Redesigning a minibinder against a phage tail assembly protein

The target was a phage tail assembly protein, or possibly one domain of it, with this sequence: MITEKGELVAGIEHEGKVHRAFTIRPQTVGDSVEVMEGPHADRAKKNDSFFGVALLARQIVSIGDIPRELITPDLVMDLTEIDYRELEKAREALARRLMSFRDETETP

The starting design was a 69-residue minibinder: MSKAEQRRRLREELAELYAQLESVGDNYERDVARAGSKEESRRLFIEWVSAAGAIQKQISLAMIKLARV

Computed backbone of the complex, before any changes:
């Protein structure tokens, strides 16, 4: 599975340390289903911004040493605007790489 | 419509949606660079996150449909 790595600008403070390094993975069908039918479904249905935030939270593999269970939609909602931009740019880069890979493997 | 044609159309839809996602991001970066106030910058960010979220929702629906063909 391909990933995209990057650095948050401001970063997230956790237990006295600021974490900046992140890794993000591609969206899966499972992520899509979970956002639409999981515990956040009602909010995601009513709020397009929150849908994007909830999906992004699932695609984050890691931010520094922050425990994965703490990387929630609320954590992503609390990011600075500049840090949110870094994550979204990485998600778009992944999508571009995936579409390029599909084109190279297309069949008639 | 055949299953092969259904899959082809959904893959084309996904490609278009990813292109739209990139386009709204590019437009945001251009527009925020030219913003004349903090208020305008914040408005552009909010609009971008909302527009991107709407596209991500359509991508998610298309992915589920494709998996079910």
């Amino acid at each position: 599975m391909i990933t995209e790595k990057g650095e948050l600008v401001a970063g997230i403070e956790h237990e006295g340390k600021v974490h900046r390094a992140f890794t993000i993975r591609p969206q899966t069908v499972g992520d899509s289903v979970e956002v639409m039918e999981g515990p956040h479904a009602d909010r995601a249905k009513k709020n397009d911004s929150f849908f994007g935030v909830a999906l992004l939270a699932r695609q984050i593999v890691s931010i520094g040493d922050i425990p994965r269970e703490l990387i929630t939609p609320d954590l992503v909602m609390d990011l600075t605007e500049i840090d949110y931009r870094e994550l979204e740019k990485a998600r778009e880069a992944l999508a571009r790489r995936l579409m390029s890979f599909r084109d190279e493997t297309e069949t008639p | 419509m055949s299953k092969a044609e259904q899959r082809r159309r959904l893959r084309e839809e996904l490609a278009e949606l990813y292109a739209q996602l990139e386009s709204v991001g590019d437009n945001y970066e251009r527009d925020v660079a030219r913003a004349g106030s903090k208020e305008e910058s914040r408005r552009l960010f909010i609009e971008w996150v909302s527009a991107a979220g709407a596209i991500q929702k359509q991508i998610s629906l298309a992915m589920i449909k494709l998996a079910r063909v």

The site was mostly helical. It took in target residues from Gln27 to Met36, from Ala44 to Leu55, and along a heavily charged stretch from Glu81 to Met99. The binder faced it with two helices. All structures and outcomes described here were computed, and none was checked in the laboratory. Each variant was made by mutating the best binder so far, called the incumbent.

Glu22Gln, in the binder's first helix, was predicted to be harmless but brought no gain, so the starting design stayed. Glutamine still lay against the target's Arg96 but gave up the salt bridge to it, suggesting that this charge pair contributed little.

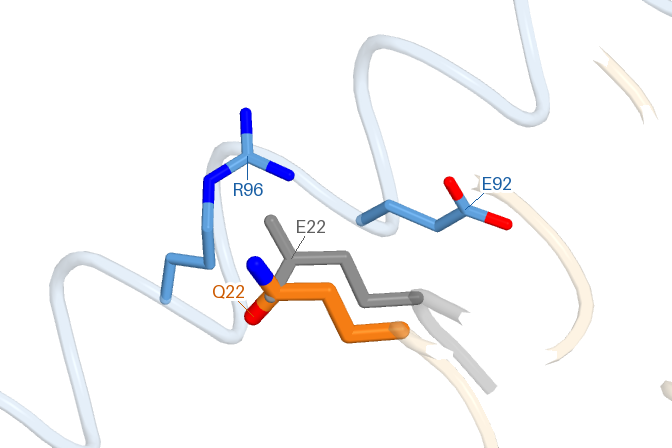
Glu22Gln is shown near Glu92 and Arg96, with the old side chain gray, the new one orange and target residues blue. These views use one predicted model apiece and draw its polar contacts as dashes; the text follows the consensus of the predictions, so the two can differ.

Ala52Pro, Lys57Arg and Ile59Asp, all in the second helix, made the design far less likely to bind, by the model. Lys57 had formed a salt bridge with the target's Asp48, whereas Ala52 and Ile59 only grazed the site. The variant could not be placed reliably on the target, leaving no new contacts to interpret. Proline may have disrupted the helix, though no mutation could be blamed individually.

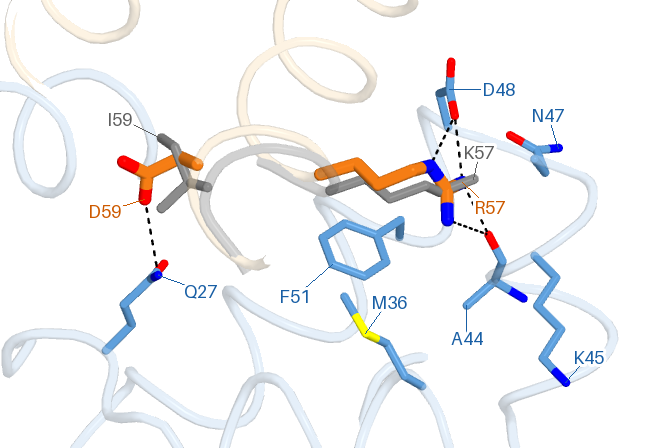
Lys57Arg and Ile59Asp are shown with target residues including Gln27, Asp48 and Phe51.

Gln56Tyr ranked higher and became the incumbent. Glutamine at this second-helix position had rested against the target's Phe51 and Leu55. Tyrosine kept those contacts and also reached the target's Glu88 and Arg91, forming hydrogen bonds to both. An aromatic ring tipped with a hydroxyl probably suited a spot where hydrophobic and charged surfaces met. The gain came despite a lost hydrogen bond between binder Ser60 and target Ser32.

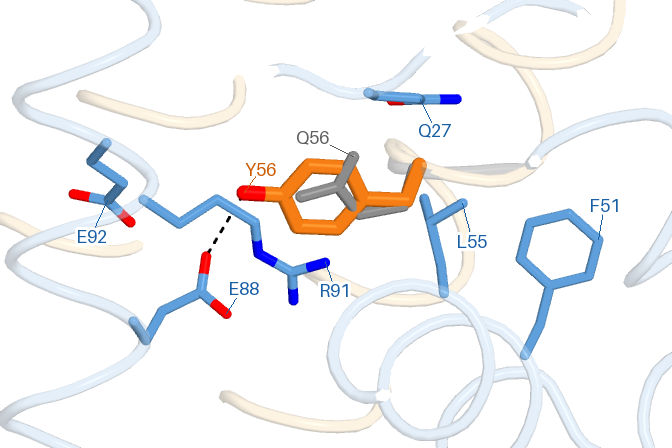
Gln56Tyr is shown among target Phe51, Leu55, Glu88 and Arg91.

Tyr18His ranked about level with the new incumbent and was not kept. In the first helix, tyrosine had covered the target's Ala95 and Met99, while the smaller histidine reached only Met99. The Ala95 contact therefore seemed dispensable.

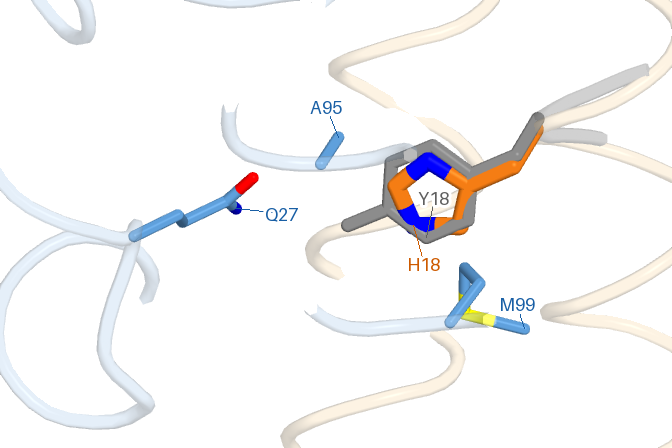
Tyr18His is shown with target Gln27, Ala95 and Met99.

Glu22Pro, Glu29Leu and Phe45Trp were together predicted to be harmless, leaving the incumbent in place. Salt bridges to the target's Arg96 and Arg85 disappeared: proline merely leaned on Arg96, and leucine found no lasting partner. Tryptophan preserved phenylalanine's contacts with target Glu81 and Tyr84 and added a hydrogen bond to the Glu81 backbone. The first helix also gained some hydrophobic contacts, so gains may have offset losses.

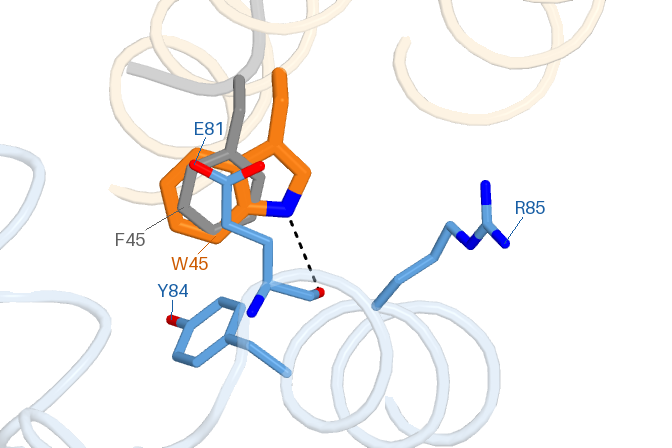
Phe45Trp is shown beside target Glu81, Tyr84 and Arg85.

A variant carrying Glu22Tyr, Glu29Asp and Lys57Arg was expected to be a stronger binder, and all three mutations joined Tyr56 in the incumbent. Tyr22 traded a salt bridge for packing along the target's Glu92, Ala95 and Arg96, with a hydrogen bond to the Arg96 backbone. Asp29 kept the salt bridge to target Arg85, which now also bonded to the backbone of binder Gly25. Arg57 retained lysine's contacts with target Ala44, Asp48 and Phe51 but lost the hydrogen bond to the Lys45 backbone. This comparison could not assign the gain to any one mutation.

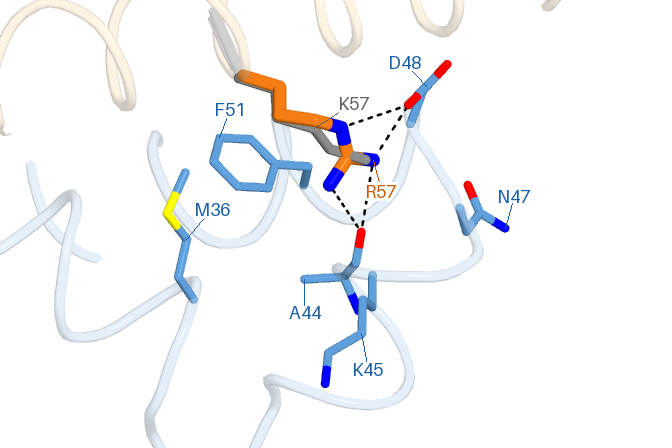
Lys57Arg is shown with target residues including Ala44, Lys45, Asp48 and Phe51.

Trp48Pro, Tyr56Gln and Met63Gln were predicted to be very harmful in combination. Trp48 had lain across the target's Tyr84, Arg85 and Glu88, whereas proline held no stable contact and may have distorted the second helix. Restoring Gln56 removed the hydrogen bonds to target Glu88 and Arg91. Gln63 bonded to target Gln27 but gave up methionine's contacts with Thr28 and Val29. The decline probably reflected losses spread along the helix.

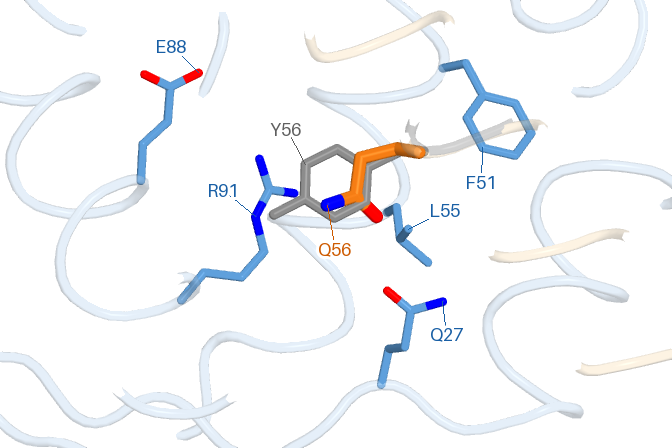
Tyr56Gln is shown among target Phe51, Leu55, Glu88 and Arg91.

Leu21Gln was expected neither to help nor to hurt, and was set aside. Both side chains only brushed the target's Glu88 and Glu92, consistent with a peripheral position. Binder Tyr56 lost its contact with target Phe51 at no apparent cost.

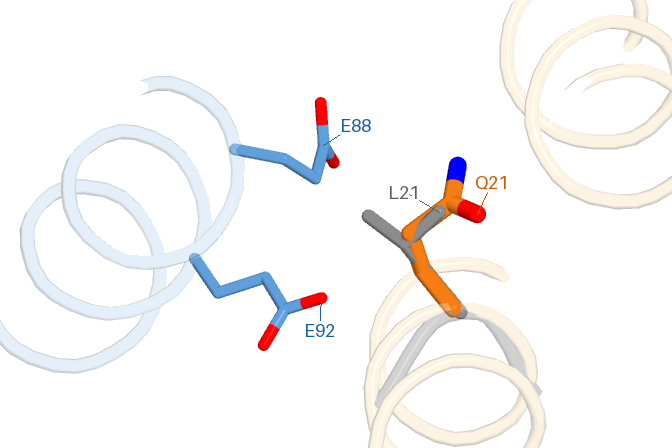
Leu21Gln is shown near target Glu88 and Glu92.

The reversion Tyr22Glu ranked about the same, so tyrosine stayed. Glutamate recovered the salt bridge to target Arg96 in place of the ring's broader packing. This suggested that the earlier three-mutation gain did not depend on Tyr22, although the roles of Asp29 and Arg57 remained unseparated.

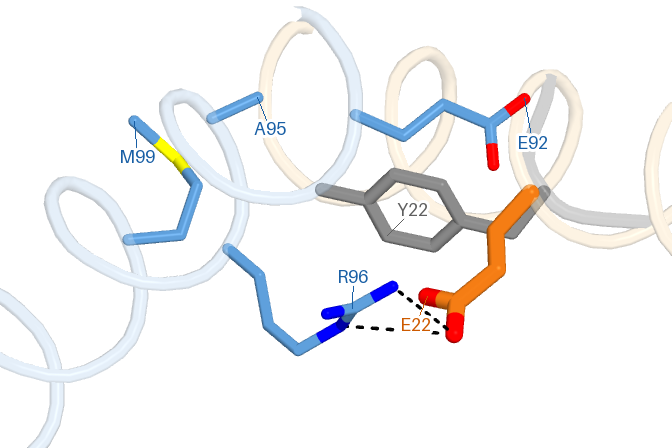
Tyr22Glu is shown with target Glu92, Ala95, Arg96 and Met99.

Ser50Gln left the design about as likely to bind, by the model, and was not adopted. The hydrogen bond from this second-helix position to target Ser49 used the binder's backbone, which presumably explained its survival with a longer side chain.

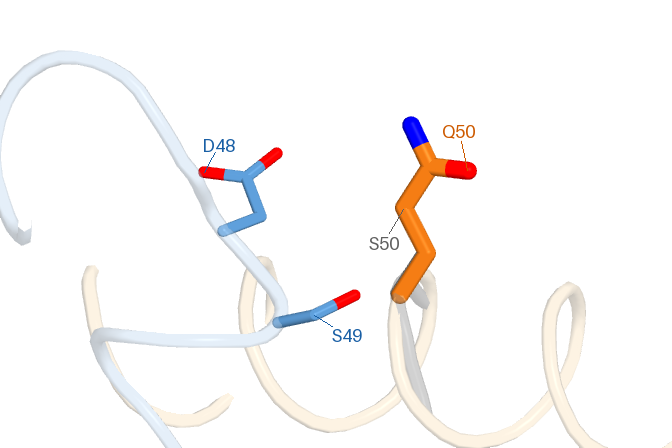
Ser50Gln is shown beside target Asp48 and Ser49.

With Tyr22Gln, Arg57Ile and Ser60Thr, the design was expected to be a weaker binder. Gln22 made only a hydrogen bond to target Arg96. Isoleucine still touched target Asp48 and Phe51, but could supply neither arginine's salt bridge nor its hydrogen bond to the Ala44 backbone. Thr60 added a hydrogen bond to target Ser32, while nearby binder residues Leu61 and Ile64 lost their packing. Since position 22 had been tolerant, the second-helix changes were the likelier cause.

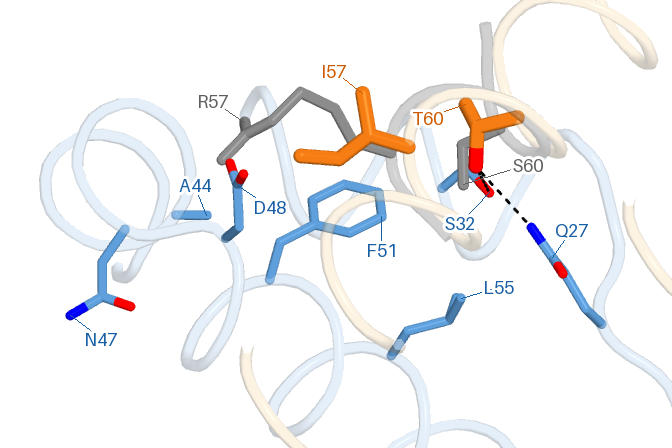
Ser60Thr and Arg57Ile are shown with target residues including Gln27, Ser32, Asp48 and Phe51.

Ser50Thr was predicted to be harmless, without displacing the incumbent. Threonine only skimmed the target's Asp48 and Ser49, and the backbone hydrogen bond disappeared. Even that bond thus appeared to matter little.

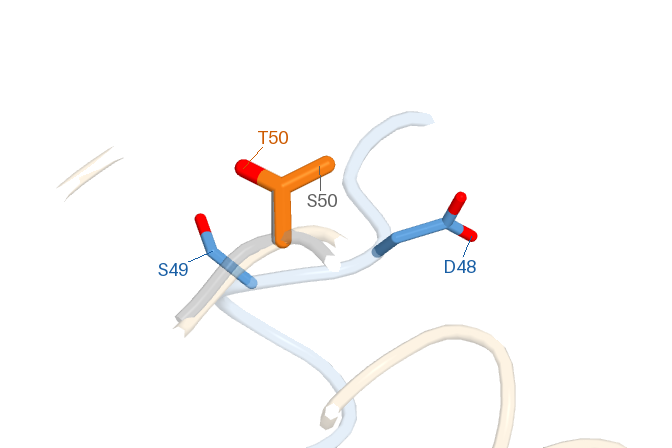
Ser50Thr is shown next to target Asp48 and Ser49.

Gly25Asn, Ser60Ile and Met63Phe together ranked far lower. Asn25 bonded to target Glu92, replacing glycine's backbone bond to Arg85. Ile60 met target Val29 and Ser32 but lost serine's hydrogen bond to Gln27 and its contact with Phe51. Phe63 scarcely reached the patch from target Gln27 to Val29 that methionine had covered, and binder Tyr22 and Tyr56 also lost contacts. Bulkier or less flexible side chains may have kept the helices from settling closely.

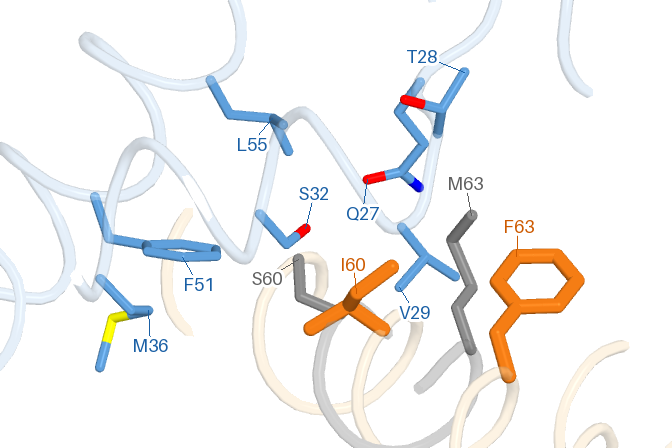
Ser60Ile and Met63Phe are shown with target residues including Gln27, Thr28, Val29 and Ser32.

Phe45His, Val49Ile and Ile59Val left the ranking essentially unchanged and were not carried forward. His45 still lay against target Glu81 and Tyr84, Ile49 still met target Ser49 and Tyr84, and Val59 stayed at the fringe of target Gln27. Broadly similar shapes seemed sufficient at these second-helix positions.

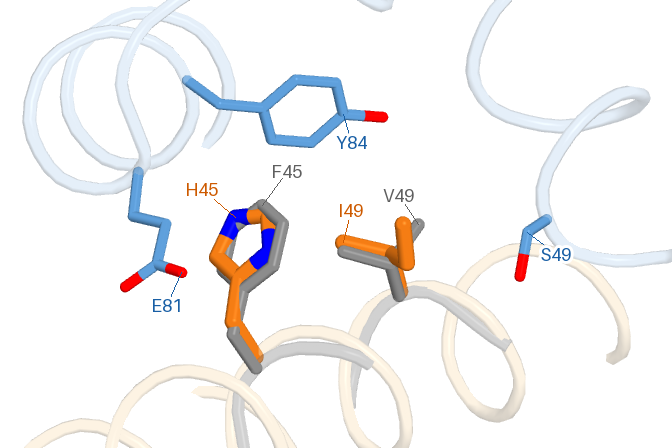
Val49Ile and Phe45His are shown with target Ser49, Glu81 and Tyr84.

The combination of Trp48Glu, Ser50Asp and Ser60Met was expected to hurt. Glu48 gained a salt bridge to target Arg85, but sacrificed tryptophan's packing and brought negative charge near the target's Glu88 and Glu92. Binder Tyr56 also lost its hold on Glu88. Asp50 added a hydrogen bond to target Ser49, while Met60 reached target Met36 but dropped the bond to Gln27. Lost packing and charge repulsion plausibly outweighed the new contacts.

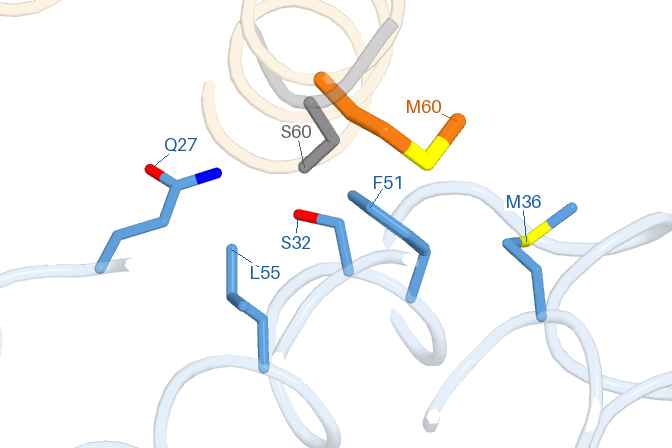
Ser60Met is shown among target Gln27, Ser32, Met36, Phe51 and Leu55.

Phe45Tyr, Gly53Pro and Leu61Gln gave a variant less likely to bind, by the model. Tyr45 kept contact with target Glu81 but not Tyr84, and Gln61 still touched target Met36. Where glycine had made only glancing contact, proline pressed against target Asp48 and Ser49, and binder Val49, Ser50 and Ala54 lost their contacts with that pair. Proline may have crowded the interface or bent the helix, though its effect was not isolated.

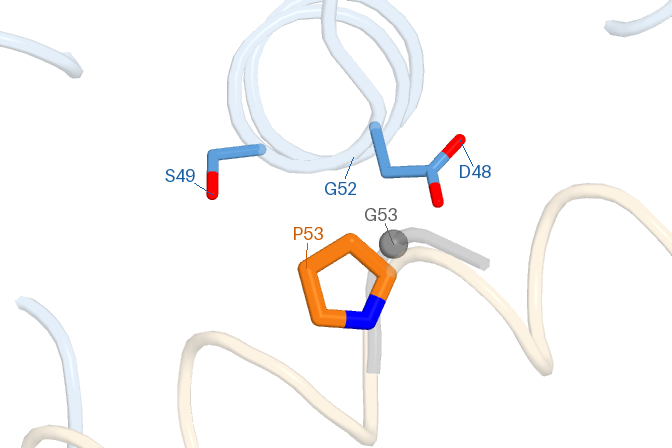
Gly53Pro is shown beside target Asp48, Ser49 and Gly52.

The best design overall carried Glu22Tyr, Glu29Asp, Gln56Tyr and Lys57Arg, and ranked far higher than the start. Its modelled interface was confident, and its sequence was: MSKAEQRRRLREELAELYAQLYSVGDNYDRDVARAGSKEESRRLFIEWVSAAGAIYRQISLAMIKLARV

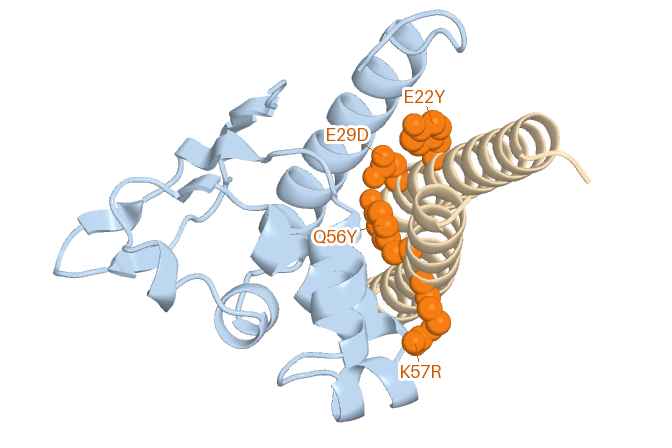
The final complex is shown with the target pale blue, the binder pale orange and the side chains that differ from the start as orange spheres.

Against this target, the predictions favored an interface carried mainly by the binder's second helix. The clearest preference was for tyrosine at 56, linking the target's hydrophobic Phe51 and Leu55 to its charged Glu88 and Arg91. Evidence from combined mutations was less certain. It favored a large aromatic at binder position 48 against target Tyr84 and Arg85, a positive side chain at 57 facing target Asp48, a small polar one at 60 near target Gln27, and a flexible hydrophobic one at 63 beside target Val29. In the first helix, the best design also engaged target Arg85 through Gly25 and Asp29.

Binder positions 18, 21, 22 and 50 tolerated the single substitutions tried, and 45, 49 and 59 accepted similar shapes. The predictions argued for avoiding proline in the second helix, negative charge at 48, and added bulk at 25, 53 and 60, although each of these was seen only alongside other mutations.